The target is a DNA-binding XRE family transcriptional regulator from Paenibacillaceae, or possibly one domain of it.

Target sequence: MSGQTVKAIRLWLGMSQREMAGRLGVTDSYLCQIEAGRPVSDAIRIKIAQTFDVTAEMLEAIRRAKLADQLLV

Starting antibody Fv, numbered sequentially along each chain: VH: QVQLVQSGSEVKKPGASVKVSCKASGYDIEYYGLSWVRQAPGQGLEWMGWILELLEATKYGNNLQGRVTVTTDTSTATAYMEVRSLTSDDTAVYYCARGNGAGIQGGLDVWGQGTLVTVSS VL: DVVMTQSPLSLPVTLGQPASISCRSSQSLLNGDGNNLLNWFQQRPGQSPRRLIYKASNRSSGVPDRFSGSGSGTTFTLKISRVEAEDVGIYYCMQSLQLPLTFGQGTKVEIK

Here is the predicted structure of the unmutated complex.
């Protein structure tokens, strides 16, 4: 849940896992684990909200893309 | 059409608790950070706490000594702030205010009308 | 915590004349994307605060163009090019670089 959201934000920003991990001060491996379902620490959740400009426009686009994927069968 | 409507004013005695509600309309509260800010009479603005349901994240002001809890109920589109162990220093107008998305960088772009909480013995 | 310091705290102004408010932060508000995360709010008497400026220089929707923000790093300015009667109120700067969000003390603008 949180990991899928983190991945979606990263992809919208056009970042590799290495780039996002660098901005967050974590290892590539740790971010990879987060995106695969590892729980996100409270400190990292706050740091995501501080570090990246996660706007309403971005979130709406992510929601629409997820809805479109669910409708494609 | 984005709107935050808060619960009515409260009068409390020292030692009591207060829970202020903030009903959101025109957007999905899960995706937007929401802050609580208070203003004592004749004083400036003091940020109290923040919640972002999308990332299951909360943060509180450093001087609140664990007395504040913020929550959301996404099924009713309502945010809550509870302040426990009230003293007369907690007399203030309490505002809810929305960020522009999940990040904090856009500041606080929509504000509720405010809720006066008066703490008197 | 980032400390925000406004000056002046009281600003009597003449209608039709320019006004300027300063805000200083205890650390740089410039982030890794090159944005200065400084916001300005107006609070008219008896009303909730209203955001005027975000990211140092961007006007919020519906804010008249007589309001402008400038500055970078630790020093920021809000200007009103020609003060109108409706501009009376208290103005606050706020940093949004990190939590907790922190405000300046406020600048009370009143017509002399």
């Amino acid at each position: 849940m949180s990991g899928q959201t983190v991945k979606a934000i990263r992809l919208w920003l056009g970042m590799s896992q290495r780039e996002m991990a660098g901005r967050l001060g974590v290892t590539d491996s740790y971010l990879c684990q987060i995106e695969a379902g590892r729980p996100v620490s409270d400190a990292i959740r706050i740091k995501i909200a501080q570090t990246f400009d996660v706007t309403a426009e971005m979130l709406e686009a992510i929601r629409r893309a997820k809805l479109a994927d669910q409708l494609l069968v | 059409q984005v709107q935050l409507v808060q619960s009515g004013s409260e009068v409390k005695k020292p030692g009591a608790s207060v829970k202020v509600s903030c009903k959101a309309s025109g957007y999905d509260i899960e995706y937007y950070g929401l802050s609580w800010v208070r203003q004592a009479p004749g004083q400036g603005l003091e940020w109290m706490g923040w919640i972002l349901e999308l990332l299951e994240a909360t943060k509180y002001g450093n001087n609140l000594q664990g007395r504040v809890t913020v929550t959301t109920d996404t099924s009713t589109a309502t945010a809550y702030m509870e302040v426990r162990s009230l003293t007369s220093d907690d007399t203030a107008v309490y505002y809810c205010a929305r960020g522009n998305g999940a990040g904090i960088q856009g500041g606080l772009d929509v504000w509720g009308q405010g809720t006066l909480v008066t703490v008197s013995s | 915590d980032v400390v925000m310091t406004q000056s002046p705290l009281s600003l009597p102004v003449t209608l039709g004349q320019p006004a300027s408010i300063s805000c200083r932060s205890s650390q740089s508000l410039l982030n890794g994307d090159g944005n200065n995360l400084l916001n300005w709010f107006q609070q008219r008497p008896g009303q909730s605060p209203r955001r005027l400026i975000y990211k140092a220089s961007n006007r919020s929707s519906g804010v008249p163009d007589r309001f402008s923000g400038s500055g970078s790093g630790t020093t920021f300015t809000l200007k009103i090019s020609r003060v109108e009667a409706e501009d009376v109120g208290i103005y606050y700067c706020m940093q949004s670089l990190q939590l907790p969000l922190t405000f300046g003390q406020g600048t009370k603008v009143e017509i002399k």

All structures and binding changes described here are computed predictions, not experimental observations.

## Variant 1

The replacements are heavy Y31T and A57E and light D33N. Heavy Tyr31 rests on target Leu59 and Arg63, heavy Ala57 grazes target Arg45, and light Asp33 forms a salt bridge with target Arg23. With these changes, the binder is predicted to bind much less avidly than the starting design.

Heavy Thr31 and Glu57 both find packing partners, but light Asn33 keeps only a hydrogen bond to Arg23, and heavy Glu56 loses its salt bridge to Arg45. Giving up these charge pairs probably contributes.

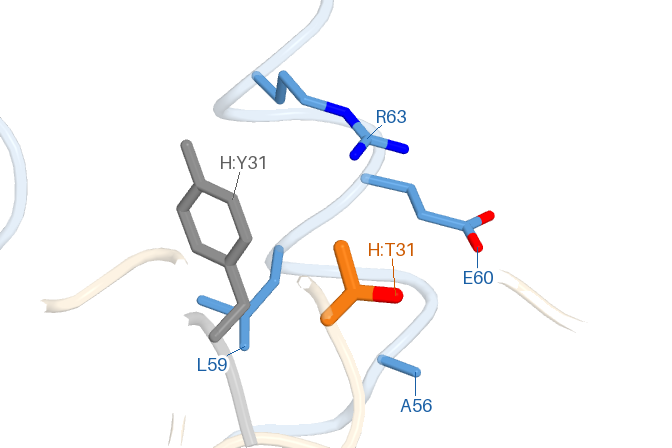
Heavy Y31T beside target Ala56, Leu59, Glu60 and Arg63, with the old side chain gray, the new one orange and the target blue. Throughout, dashed lines are the polar contacts of just the one model drawn; only those that persist from model to model count as bonds in the text.

## Variant 2

Heavy L55I, I104A and Q105K alter residues that contact target Arg45, Ala49 and Gln50, and Gln50, Thr51 and Asp53, respectively. Under these replacements, predicted affinity moves sharply downward.

Heavy Ile55 trades Arg45 for target Met1, Lys105 no longer bonds to Thr51, and Ala104 makes no lasting contact. Alanine may be too short to anchor CDR-H3, whose backbone bonding to the target diminishes.

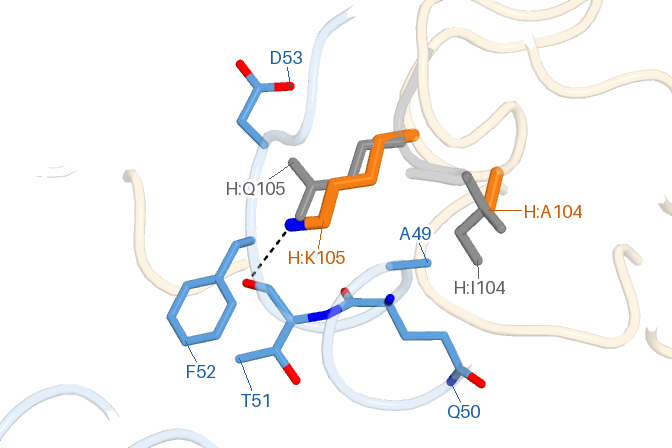
Heavy Q105K and I104A with target Ala49 through Asp53.

## Variant 3

Heavy Y31Q and G103A are evaluated with light K55L. Besides the contacts of heavy Tyr31, these affect a backbone hydrogen bond from heavy Gly103 to target Val54 and a salt bridge from light Lys55 to target Asp53. The modelled binder is far looser than the best design so far.

Heavy Gln31 bonds to target Glu60 and Ala103 retains its backbone bond, but light Leu55 loses contact. Heavy Ile104 also loses its backbone bond to target Ala49, suggesting that the added methyl group disturbs the loop.

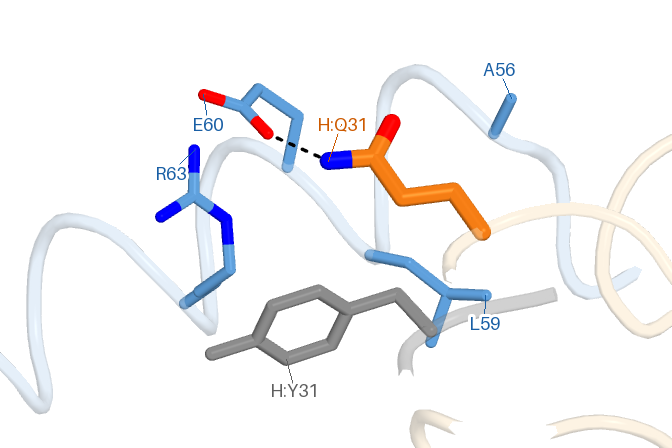
Heavy Y31Q near target Ala56, Leu59, Glu60 and Arg63.

## Variant 4

Heavy Y31L removes the ring lying against target Leu59 and Arg63, while heavy L55F replaces a leucine that packs on target Arg45 and bonds to it through the backbone. With this pair, the binder is expected to bind more avidly, and both replacements are carried forward.

Heavy Phe55 keeps those contacts and adds target Met1, Ile9, Ile48 and Ala49. Heavy Leu31 meets target Glu60 and Arg63, and heavy Glu30 gains a salt bridge to Arg63. Burying a ring among nonpolar side chains is a plausible benefit, although neither replacement is tested alone.

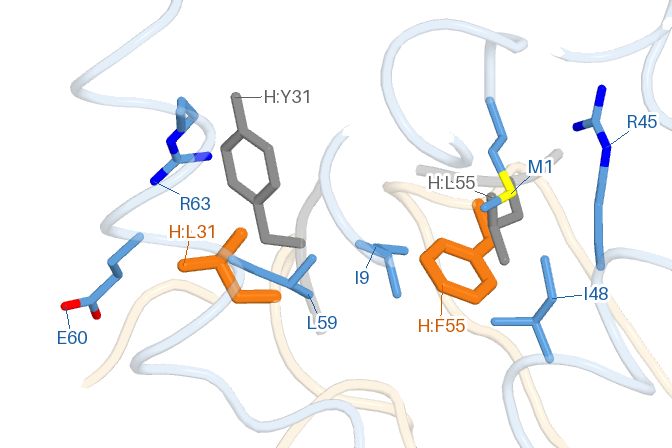
Heavy L55F and Y31L with target Met1, Ile9, Arg45, Ile48, Leu59, Glu60 and Arg63.

## Variant 5

Heavy L54V shortens a side chain touching target Leu59, and light L99R replaces a residue whose backbone bonds to target Gln50. Under these replacements, computed affinity falls steeply.

Heavy Val54 still reaches Leu59, but light Arg99 only brushes the target, and the backbone bond between heavy Ile104 and target Ala49 disappears. The long, charged arginine may fit poorly here.

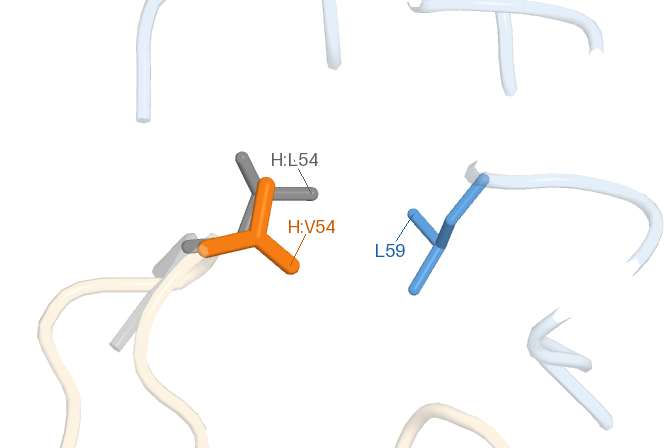
Heavy L54V beside target Leu59.

## Variant 6

Heavy Y32V, E56W and G103V change the residues contacting target Ala56, Met1 and Arg45, and Val54, respectively. The resulting binder is predicted to be much looser than the best design so far.

Heavy Val32 scarcely reaches Ala56, and Trp56 cannot form the salt bridge to Arg45. Heavy Val103 adds packing, but its neighbors Ala102 and Ile104 lose their backbone bonds to the target, as though the branched side chain crowds them.

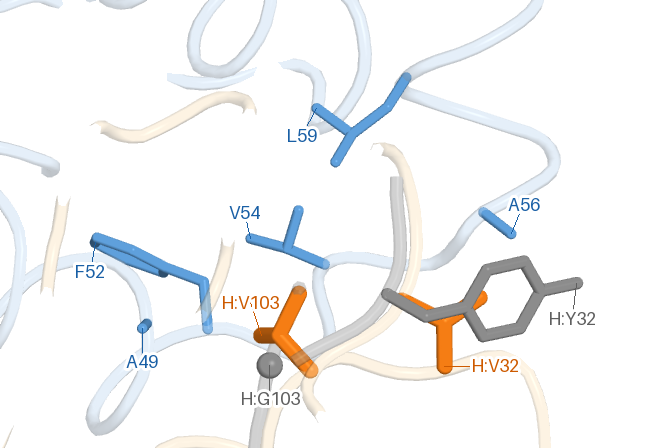
Heavy G103V and Y32V with target Ala49, Phe52, Val54, Ala56 and Leu59.

## Variant 7

Heavy L52I, G106H and D109V all replace residues without a persistent target contact. With them, the modelled binder holds the target more avidly, and all three are kept.

Heavy His106 hydrogen-bonds to target Asp53, while heavy Gln105 loses a bond to target Gln50. A donor beside the carboxylate may help, but heavy Ile52 and Val109 still make no steady contact, so any contribution from them is unexplained.

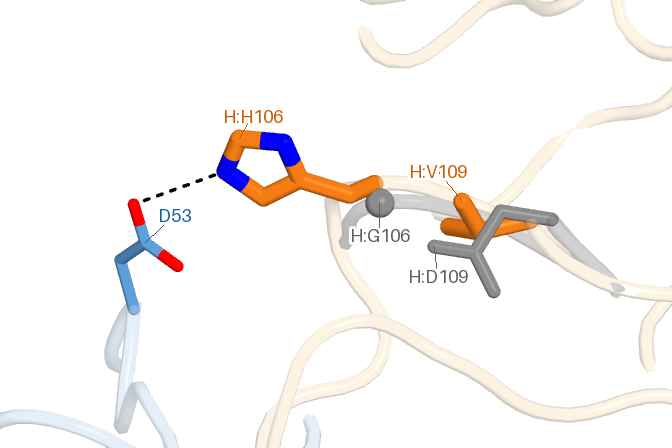
Heavy G106H and D109V with target Asp53.

## Variant 8

Heavy L31Y and H106R accompany light G32I. Heavy Leu31 touches target Glu60 and Arg63, heavy His106 bonds to target Asp53, and light Gly32 skims target Arg23. Predicted affinity hardly moves, and the variant is set aside.

Heavy Arg106 forms a salt bridge with Asp53 and light Ile32 packs against Arg23. Heavy Tyr31 touches only Arg63, which loses its salt bridge with heavy Glu30. Gains and losses may cancel.

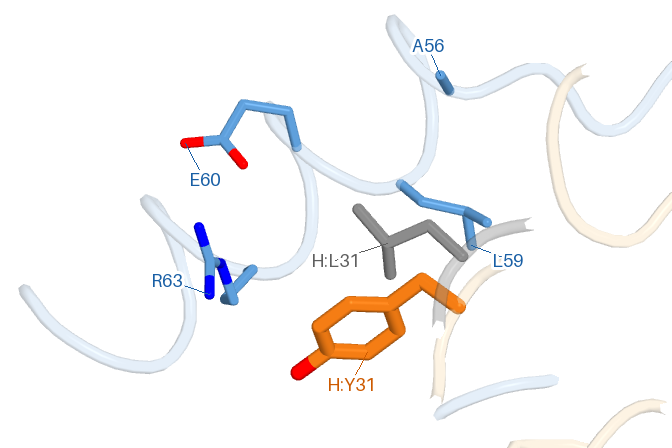
Heavy L31Y near target Ala56, Leu59, Glu60 and Arg63.

## Variant 9

Heavy G103S and light L99S put serine at positions whose backbones bond to target Val54 and Gln50, respectively. The computed result is a looser binder than the best design so far.

Both bonds survive, heavy Ser103 adds packing, and light Ser99 adds a hydrogen bond to Gln50. The contacts do not explain the decline; glycine's conformational freedom or leucine's nonpolar bulk may be missed.

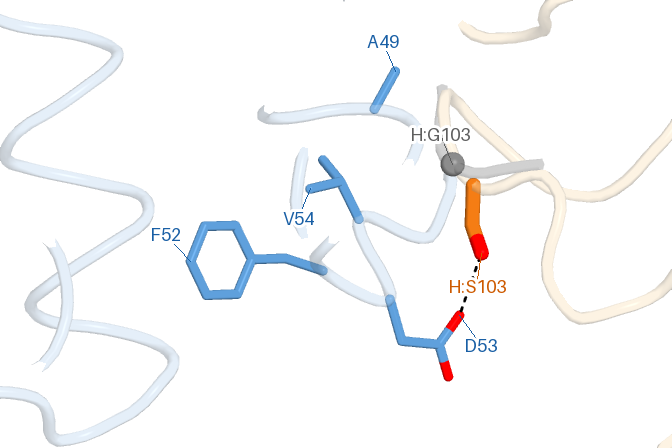
Heavy G103S with target Ala49, Phe52, Asp53 and Val54.

## Variant 10

Heavy L31Y returns with heavy F55H and light G32D. The outgoing residues touch target Glu60 and Arg63, the nonpolar cluster around target Ile9, and, faintly, target Arg23. With this set, the binder is expected to bind less avidly.

Heavy Tyr31 bonds to Arg63 and light Asp32 pairs with Arg23, but heavy Glu30 loses its salt bridge. Heavy His55 gives up target Ile9, Ile48 and Ala49, suggesting that a smaller, polar ring suits this cluster poorly.

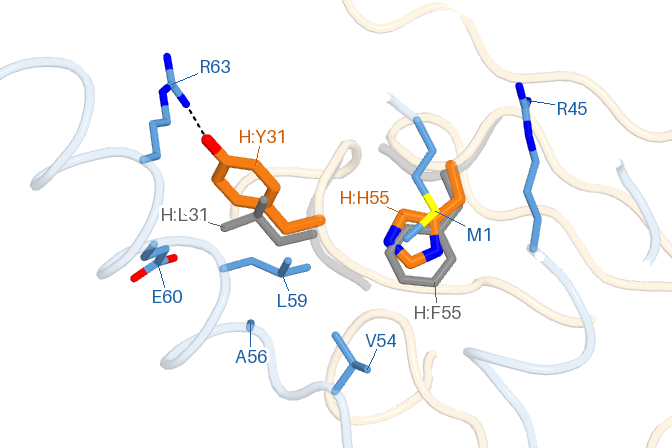
Heavy F55H and L31Y with target Met1, Arg45, Val54, Ala56, Leu59, Glu60 and Arg63.

## Variant 11

Heavy F55G removes the ring from that cluster, and heavy G103E replaces the glycine bonded to target Val54. Under this pair, modelled affinity drops a long way.

Heavy Gly55 makes only a backbone bond to target Met1. Heavy Glu103 brings negative charge close to target Asp53, which loses its contacts with heavy Gln105 and His106. Lost packing and charge repulsion probably both contribute.

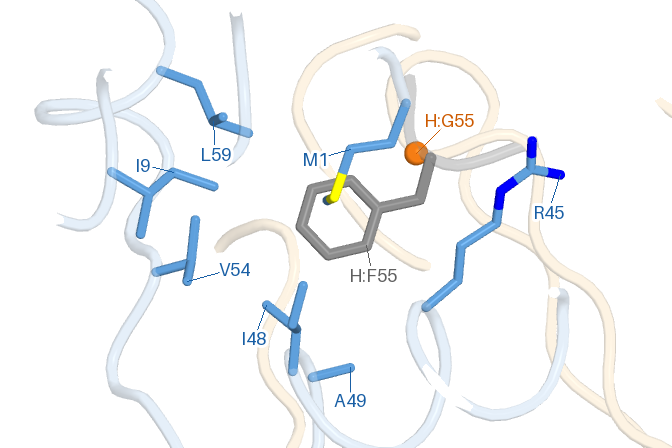
Heavy F55G with target Met1, Ile9, Arg45, Ile48, Ala49, Val54 and Leu59.

## Variant 12

Heavy G101I and light L97Y enlarge residues that lightly touch target Val54 through Ala56 and target Gln50, respectively. The predicted binder is far looser than the best design so far.

Light Tyr97 remains peripheral. Heavy Ile101 packs on target Asp53 and Thr55, but heavy Gln105 leaves Asp53 and heavy Phe55 leaves target Ile9. Added bulk may shift the loops' seating.

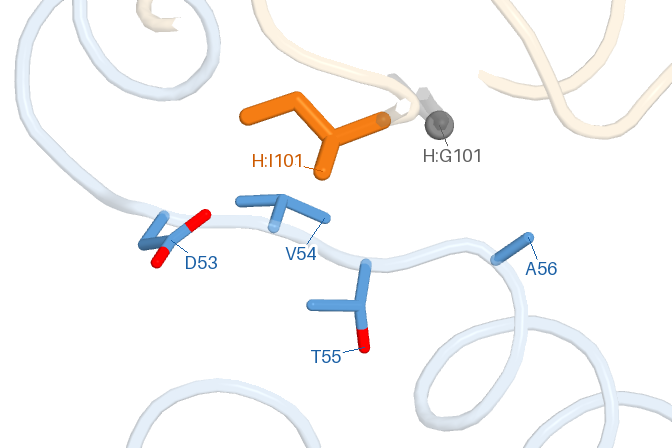
Heavy G101I with target Asp53 through Ala56.

## Variant 13

Heavy E30W and G101F are combined with light D33E. Heavy Glu30 and light Asp33 pair with target Arg63 and Arg23, while heavy Gly101 grazes target Val54 through Ala56. With these replacements, the binder is predicted to bind far less avidly.

Light Glu33 preserves its salt bridge, but heavy Trp30 hardly meets Arg63. Heavy Phe101 packs on Val54 and Thr55 while heavy Gly103 loses its backbone bond, again suggesting crowding.

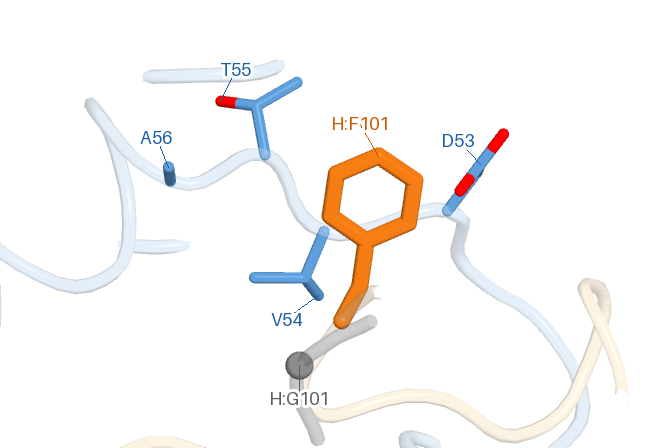
Heavy G101F with target Asp53 through Ala56.

## Variant 14

Heavy T58V changes a residue at the fringe of target Ile46, and light L99D changes the backbone partner of target Gln50. Computed affinity moves strongly downward.

Heavy Val58 stays marginal. Light Asp99 bonds to Gln50, but no longer through its backbone, and heavy Gly103 and Ile104 lose their backbone bonds to the target. Leucine at light position 99 may help support CDR-H3 in a way that polar residues cannot.

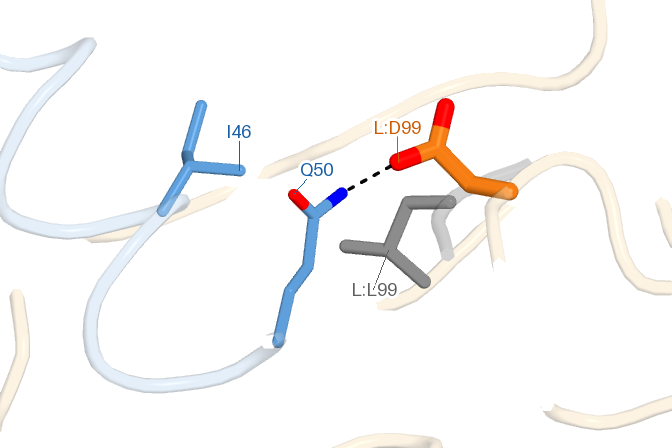
Light L99D with target Ile46 and Gln50.

## Variant 15

Light L97I is evaluated alone, at a position that only brushes target Gln50. The modelled binder is about as tight as the best design so far, which is retained.

Light Ile97 is equally remote, so exchanging these similar side chains probably changes little at the interface.

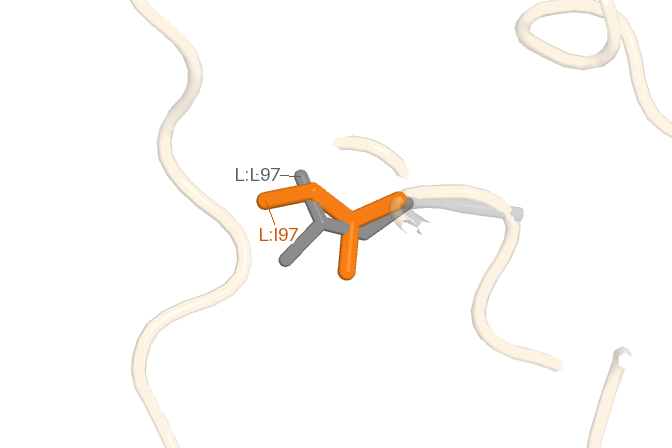
Light L97I, with no target residue near enough to draw.

## Variant 16

Heavy L31Y is paired with heavy N100T. Heavy Leu31 lies against target Glu60 and Arg63, and heavy Asn100 shares a backbone bond with target Ala56. The binder is expected to bind much as before, and neither replacement is kept.

Heavy Thr100 preserves the bond, which needs no particular side chain. Heavy Tyr31 adds packing on target Ala56 and Leu59 and a hydrogen bond to Arg63, a reminder that more contacts need not improve predicted affinity.

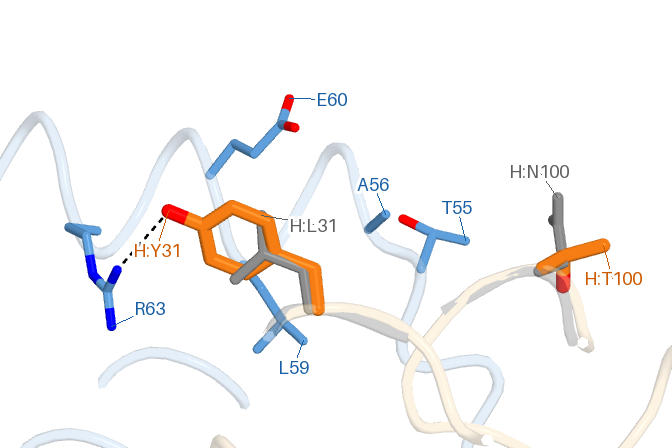
Heavy L31Y and N100T with target Thr55, Ala56, Leu59, Glu60 and Arg63.

## Variant 17

Heavy L54F replaces the leucine resting on target Leu59. Under this single replacement, predicted affinity moves upward, and it is carried forward.

Heavy Phe54 spans target Leu59 and Arg63, and neighboring Phe55 gains target Val54. Target Asp53 loses its bonds to heavy His106 and light Lys55, so the broader packing apparently outweighs these polar interactions.

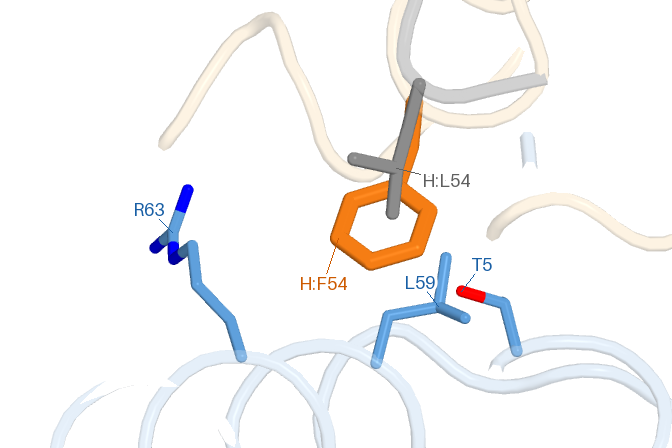
Heavy L54F with target Thr5, Leu59 and Arg63.

## The final design and the target's preferences

Variant 17 is the best design overall, predicted to bind far better than the start and with a confidently modelled interface. It carries heavy Y31L, L52I, L54F, L55F, G106H and D109V, with the light chain unchanged.

Final sequence: VH: QVQLVQSGSEVKKPGASVKVSCKASGYDIELYGLSWVRQAPGQGLEWMGWIIEFFEATKYGNNLQGRVTVTTDTSTATAYMEVRSLTSDDTAVYYCARGNGAGIQHGLVVWGQGTLVTVSS VL: DVVMTQSPLSLPVTLGQPASISCRSSQSLLNGDGNNLLNWFQQRPGQSPRRLIYKASNRSSGVPDRFSGSGSGTTFTLKISRVEAEDVGIYYCMQSLQLPLTFGQGTKVEIK

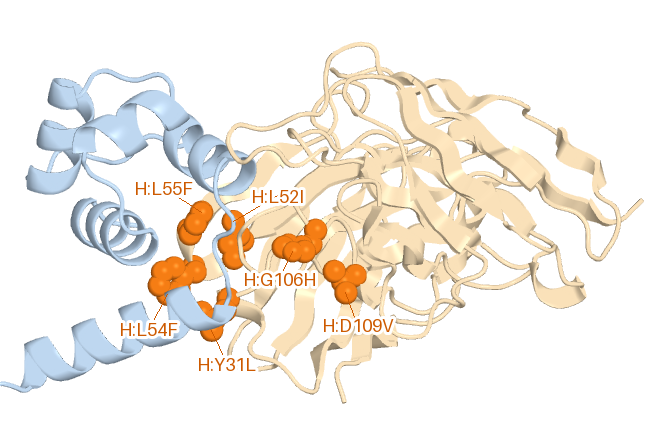
The final complex, with the target pale blue, the binder pale orange and the replaced side chains as orange spheres.

The predictions favor large nonpolar rings in CDR-H2. Heavy Phe55 covers target Met1, Ile9, Ile48, Ala49, Val54 and Leu59, while heavy Phe54, the only gain isolated by a single replacement, covers Leu59 and Arg63. Leucine and tyrosine both appear acceptable at heavy position 31.

They also favor a slim CDR-H3 that pairs its backbone with target Ala49 and Val54, with heavy Ile104 packing on Ala49 and Gln50 and light Leu99 bonding to Gln50. Acidic side chains meet the target's arginines: heavy Asp28 and Glu30 at Arg63, heavy Glu56 at Arg45, and light Asp33 at Arg23. Some bonds to target Asp53 appear expendable.

The changes to avoid are side chains in place of heavy Gly101 or Gly103, especially an acid near target Asp53, small or polar residues at heavy position 55, and polar or charged residues at light position 99. Each is tested only alongside other replacements, but every variant containing one is predicted to bind less well.